# Substitutions in a minibinder against a coffee lipid-transfer protein

A tyrosine on one of the target's helices was the most distinctive residue of this site, offering both an aromatic ring to pack against and a hydroxyl for hydrogen bonding. The target was a non-specific lipid-transfer protein from Coffea, and the binder was a 64-residue helical miniprotein. All structures and binding effects here were inferred by computation, not observed in experiments.

Target sequence: MAKSSKLIKQTTLVVFMVMLVMGFWPGGQAQISCDTVSSNLYPCLSFVVNGGTLDPACCGGFKALVTLAKTNVDRQSICYCLKSLLSNAPNDDEIKNAGSIPGLCGVNLPYTISRDIDCSK

Starting binder: PNEESIKELRQLIRIEIILERILIKLIRSGAPPEQISFVFKLYIMVQEDIIEVLERIEEEIEQQ

Predicted starting complex, target first:
Amino acid sequence: MAKSSKLIKQTTLVVFMVMLVMGFWPGGQAQISCDTVSSNLYPCLSFVVNGGTLDPACCGGFKALVTLAKTNVDRQSICYCLKSLLSNAPNDDEIKNAGSIPGLCGVNLPYTISRDIDCSK
Amino acid sequence: PNEESIKELRQLIRIEIILERILIKLIRSGAPPEQISFVFKLYIMVQEDIIEVLERIEEEIEQQ
């Protein structure tokens, strides 16, 4: 009988190893990176995918990003990171849940959360 | 094992599967490296949480 937890870790690590090769050359620009976006918005993922109660840390992360975004380039950078997730979400339920977050957190965004976010604003 | 820990694991695995699907789509479509890196970072963070929950479940089984 094979240990399922070890097998799951091995298949996940194979995908992880492939991605490391593609991501080891970061650009060194002084602007908001998608890494910063992911760190702040990670607490939102459970609500987006699973629904239920919105983690207060999600709202904190959104507010922190709004405060950090001092230029239109910063806001566009955040928008492009979000667009990559939302455009490729497998179910409309994720889009619906993600769209409710700004209202739940009292955060205003210059665009509507959808599969086709307009990041030119 | 604690029913709440199992629920947490199930929820995290759902997130992990969705992020993997998105990541594969981005790679196959030739998306910019910044977008791939964003999704990959989220994927790694969820994997770290899955491992933490798995360790907690192992402790719960040993306590039974």

The binder's first helix laid Ile15, Ile18 and Ile22 across target Leu45, Val49, Leu85 and Pro90. Its second helix set Phe38 against target Cys34 and Cys81, and gathered Leu42, Met45, Val46 and Asp49 around that tyrosine, Tyr42. Each mutant was compared with the parent sequence, meaning the best design at that point.

## Asp49Met

Asp49Met produced a large predicted loss. The aspartate had touched target Tyr42 and hydrogen-bonded to it, whereas the mutant could not be placed reliably on the target. The tyrosine may have needed a polar partner here.

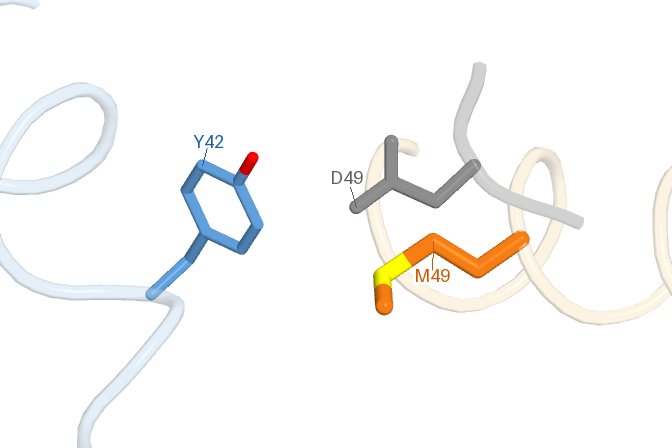
Asp49Met beside target Tyr42, with the old side chain in gray, the new one in orange and target residues in blue. The close-ups each come from a single predicted structure, whose polar contacts are dashed; the description keeps to bonds found in a majority of the models.

## Lys41Asn

Lys41Asn was computed to be favorable and entered the parent sequence. A salt bridge to target Asp35 became a hydrogen bond, while binder Pro32 and Gln35 picked up target Tyr80. Removing the long, charged lysine may have let the helix settle better.

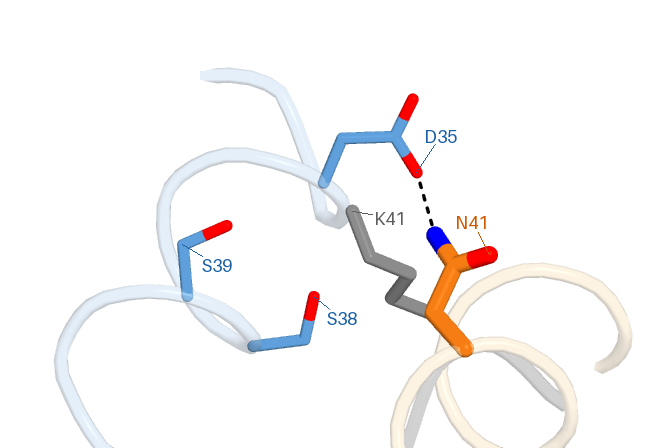
Lys41Asn with target Asp35, Ser38 and Ser39.

## Ile18Val/Val46Asn

Ile18Val/Val46Asn scored above the parent sequence, and both substitutions were carried forward. Val18 kept target Val49 and Pro90 and also met Glu94, while Asn46 added a hydrogen bond to target Tyr42 that valine's side chain could not make. Either change could have been responsible.

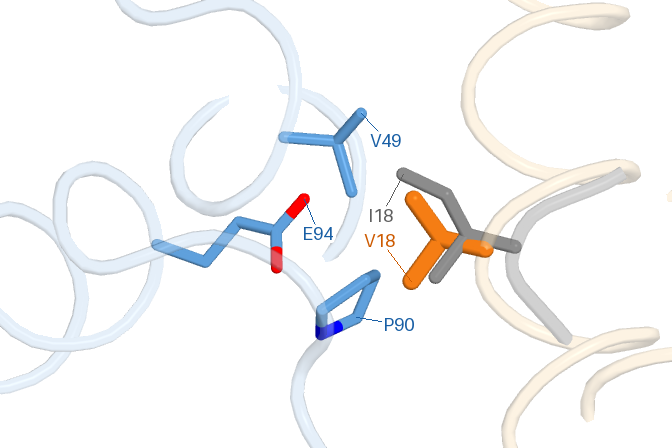
Ile18Val with target Val49, Pro90 and Glu94.

## Phe38Gln

Phe38Gln brought a predicted loss. Glutamine hydrogen-bonded to target Ser84 and the Cys81 backbone, but gave up the ring's contacts with Val37 and Ser38. A polar group probably suited this largely hydrophobic patch poorly.

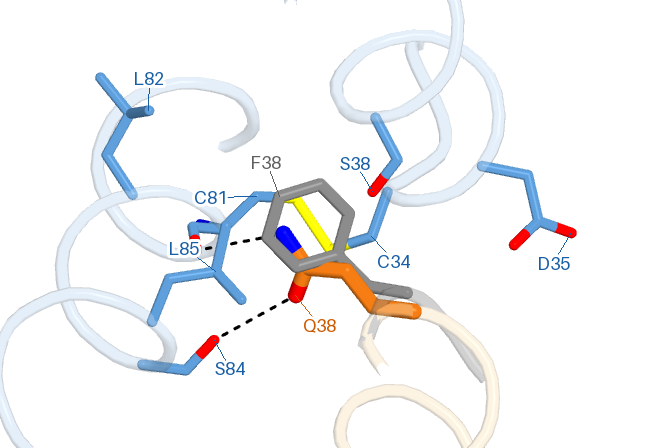
Phe38Gln among target Cys34, Cys81, Ser84 and Leu85.

## Met45Phe

Met45Phe left the prediction essentially unchanged, so methionine stayed. The ring still lay against target Ser38 and Tyr42 and reached Ser39, although a backbone hydrogen bond to Tyr42 disappeared. Aromatic bulk offered no apparent advantage.

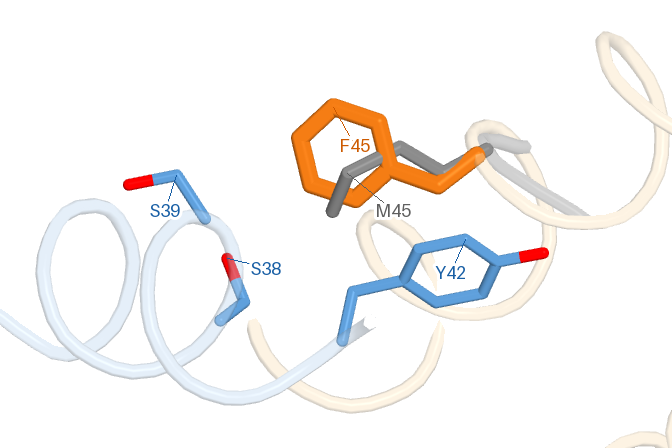
Met45Phe with target Ser38, Ser39 and Tyr42.

## Leu26Thr

With Leu26Thr came a predicted gain and a new parent sequence. Threonine kept the contact with target Ser84 and hydrogen-bonded to Asn88, while binder Gln35 formed hydrogen bonds to target Ser84 and the Tyr80 backbone. A small hydroxyl-bearing residue seemed a better match for this polar edge.

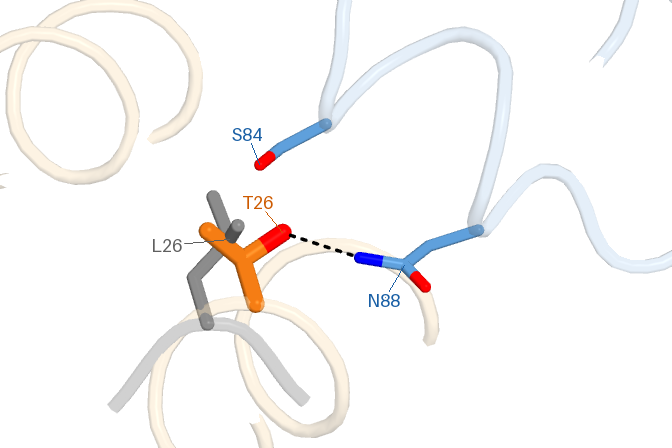
Leu26Thr with target Ser84 and Asn88.

## Asn41Met

Asn41Met scored level with the parent sequence and was not adopted. Methionine lost the hydrogen bond to target Asp35 and only grazed that residue and Ser38. The earlier gain here therefore probably owed more to removing lysine than to asparagine's bond.

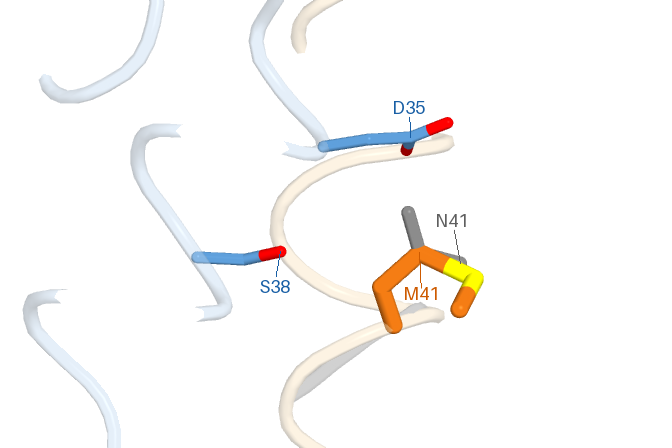
Asn41Met with target Asp35 and Ser38.

## Ile22Trp/Glu34Met

Ile22Trp/Glu34Met was computed to be strongly unfavorable. Tryptophan retained isoleucine's partners, reached target Leu86 and Glu94, and hydrogen-bonded to the Leu85 backbone, while Met34 leaned on target Cys34. However, binder Gln11 and Val18 lost some packing, and binder Lys25 came near the similarly charged target Arg115. The bulky ring may have disturbed its neighbors, though its effect was not isolated.

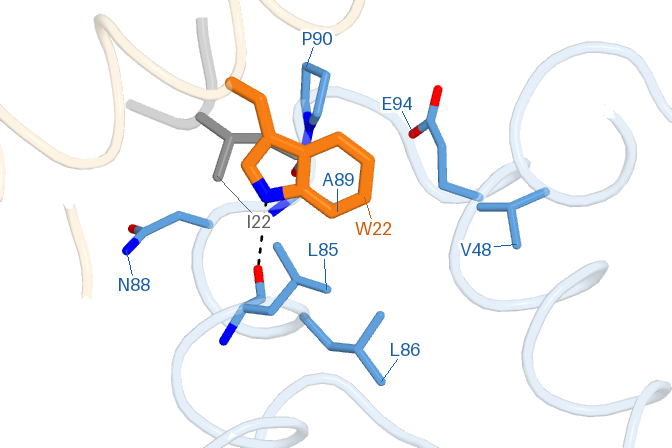
Ile22Trp among target Leu85, Leu86, Asn88, Pro90 and Glu94.

## Thr26Leu/Asn41Lys

The double reversion Thr26Leu/Asn41Lys scored far below the parent sequence. Lysine restored the salt bridge to target Asp35, but Leu26 scarcely reached target Ser84 or Asn88, and binder Gln35 lost its hydrogen bonds. The charge pair apparently could not compensate for the disrupted polar edge.

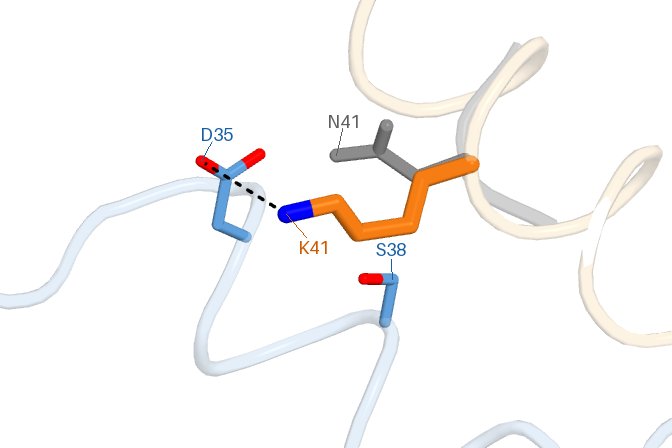
Asn41Lys with target Asp35 and Ser38.

## Asp49Glu

Asp49Glu was computed to be neutral, and aspartate was retained. Glutamate preserved both the packing and the hydrogen bond with target Tyr42. Set beside the methionine result, this suggested that the carboxylate mattered more than side-chain length.

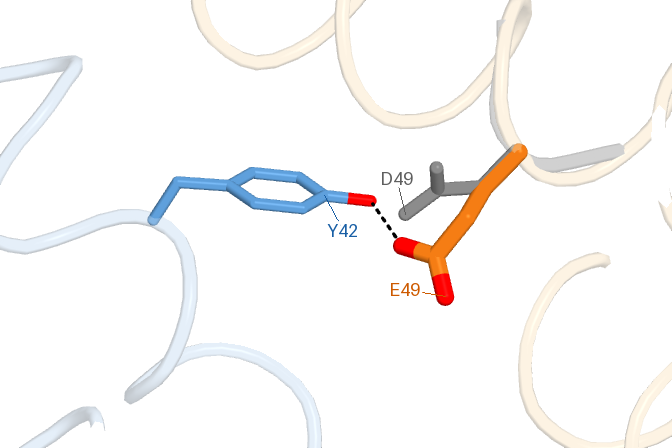
Asp49Glu beside target Tyr42.

## Ile22Gly

A predicted loss followed Ile22Gly. Isoleucine had covered target Leu85, Asn88, Ala89 and Pro90, a surface that glycine left almost untouched. Lost packing and glycine's weak helix propensity were both plausible causes.

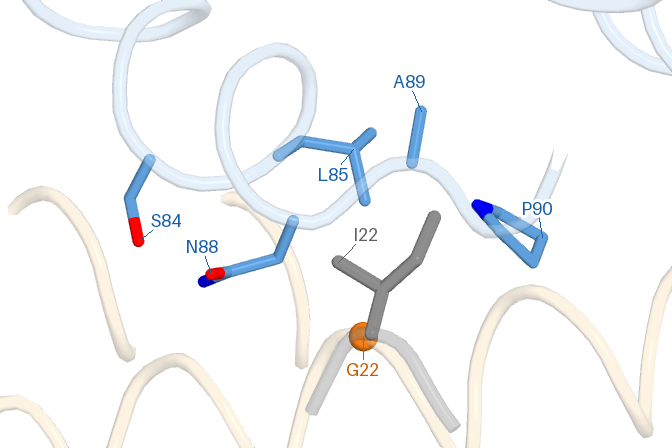
Ile22Gly with target Leu85, Asn88, Ala89 and Pro90.

## Phe38Tyr

Phe38Tyr scored below the parent sequence. Tyrosine hydrogen-bonded to the backbone of target Cys81 but lost Val37 and Leu82. The binder also shifted, and its Gln35 hydrogen bonds disappeared. As with glutamine, a polar group here seemed to cost more than its new bond returned.

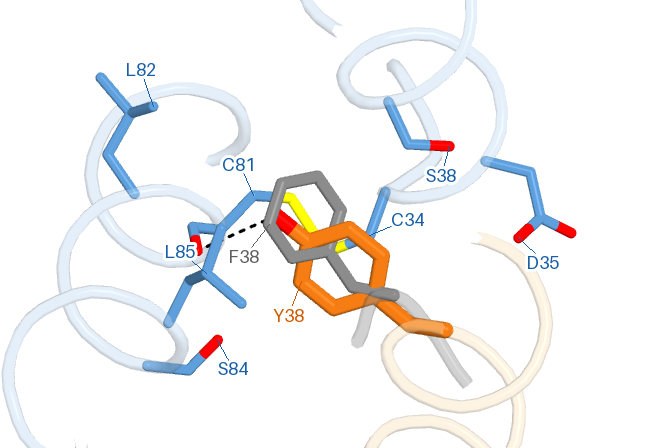
Phe38Tyr among target Cys34, Cys81, Leu82 and Leu85.

## Thr26Leu/Glu55Asp

Thr26Leu/Glu55Asp was computed to be unfavorable. Leucine still touched target Ser84 but lacked the hydrogen bond to Asn88. Binder position 55 made no lasting contact in either form, so position 26 was the likelier cause. The loss was milder than with Thr26Leu/Asn41Lys, hinting that lysine had added its own penalty there.

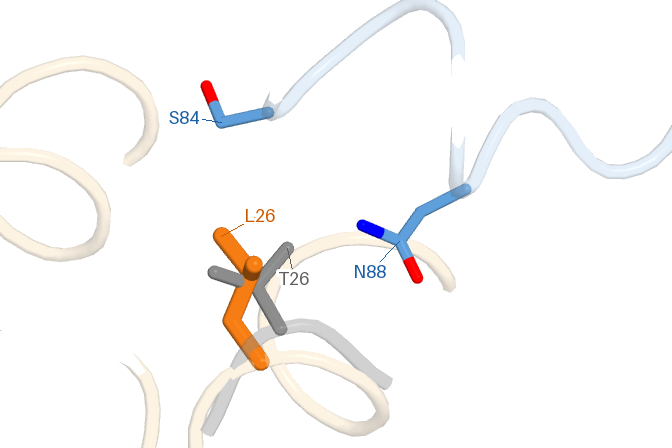
Thr26Leu with target Ser84 and Asn88.

## Gln11Ala/Ile22Leu

Gln11Ala/Ile22Leu gave a large predicted loss. Alanine kept the backbone hydrogen bond to target Asn50 but not the packing, and leucine held target Leu85 and Asn88 while losing Ala89 and Pro90. Both thinned the first helix's contacts, so neither could be blamed alone.

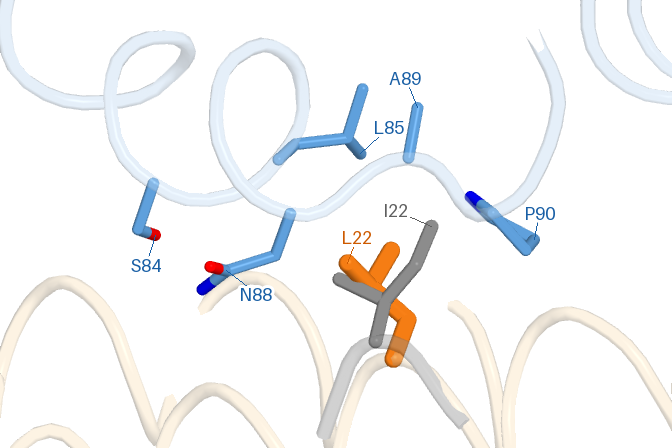
Ile22Leu with target Leu85, Asn88, Ala89 and Pro90.

## Arg21Glu/Phe38Met

Arg21Glu/Phe38Met made no clear predicted difference and was not kept. Binder position 21 touched target Pro90 with either charge. Met38 held target Cys34, Cys81 and Leu85 but lost Val37, Ser38 and Leu82. Nonpolar character may thus have mattered more than the ring, unless Glu21 masked a cost.

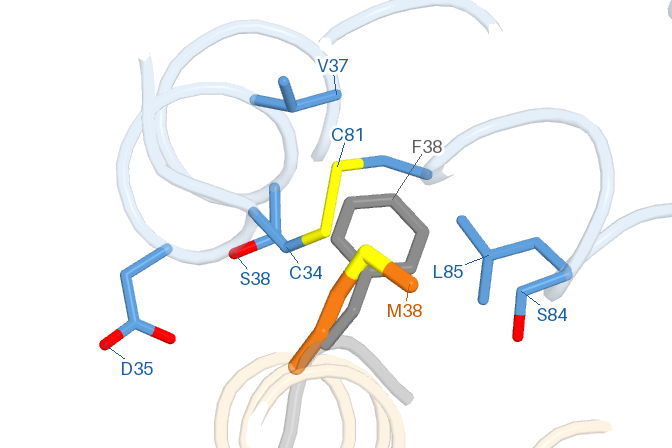
Phe38Met among target Cys34, Val37, Cys81 and Leu85.

## Lys7Arg

Lys7Arg scored about even with the parent sequence, which stayed as it was. Neither side chain engaged the target consistently, and the charge was conserved.

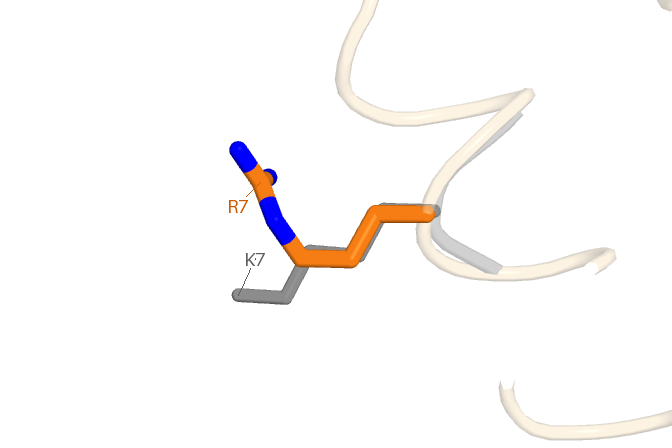
Lys7Arg, with no target residue near enough to be drawn.

## Pro32Leu/Asn46Trp

For Pro32Leu/Asn46Trp, the predicted loss was large. Pro32 had rested on target Tyr80 and Asn46 had hydrogen-bonded to target Tyr42, but the mutant yielded no trustworthy bound arrangement. Crowding at the tyrosine or an altered binder loop was possible, and there were no contacts to tell these apart.

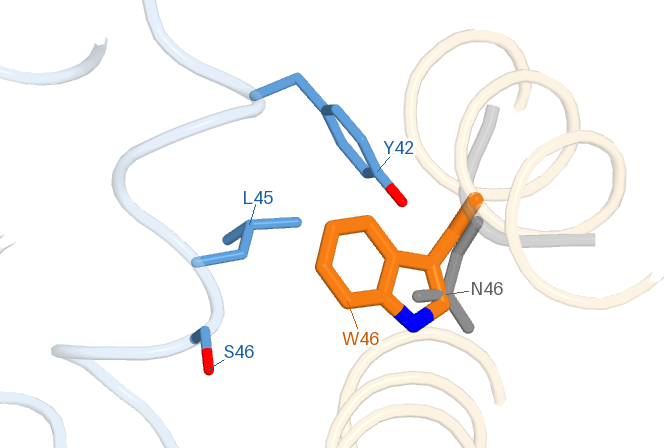
Asn46Trp laid onto the parent sequence's pose, with target Tyr42, Leu45 and Ser46.

## The final design and what the target favored

The best design carried Ile18Val/Leu26Thr/Lys41Asn/Val46Asn. It scored far above the starting binder, and its interface was predicted with confidence.

Final binder: PNEESIKELRQLIRIEIVLERILIKTIRSGAPPEQISFVFNLYIMNQEDIIEVLERIEEEIEQQ

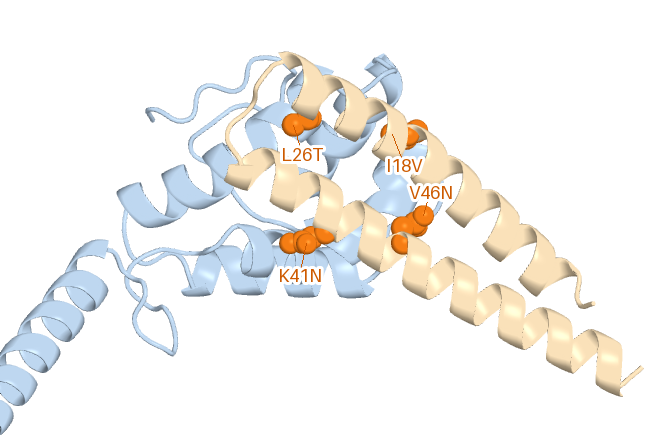
The final complex, with the target in pale blue, the binder in pale orange and side chains that differ from the start as orange spheres.

The predictions favored a nonpolar center with polar partners at its edges. In the center, binder position 38 suited phenylalanine, or possibly methionine, against target Cys34, Cys81 and Leu85. Isoleucine was the best residue tried at binder position 22, beside the target's Ala89 and Pro90 loop. Binder Ile15, Leu19 and Leu42 completed this surface but were never varied, and position 45 accepted methionine or phenylalanine.

Around target Tyr42, the predictions favored a carboxylate at binder position 49, as well as Asn46 when introduced with Val18. At the opposite edge they favored binder Thr26 hydrogen-bonded to target Asn88, with binder Gln35 engaging target Tyr80 and Ser84. Position 41 did best with an uncharged residue.

They disfavored polar groups at binder position 38, methionine at 49, glycine at 22, leucine at 26 and lysine at 41, despite its salt bridge. Tryptophan at 22 or 46 and leucine at 22 also looked risky, although each was tested only alongside another substitution.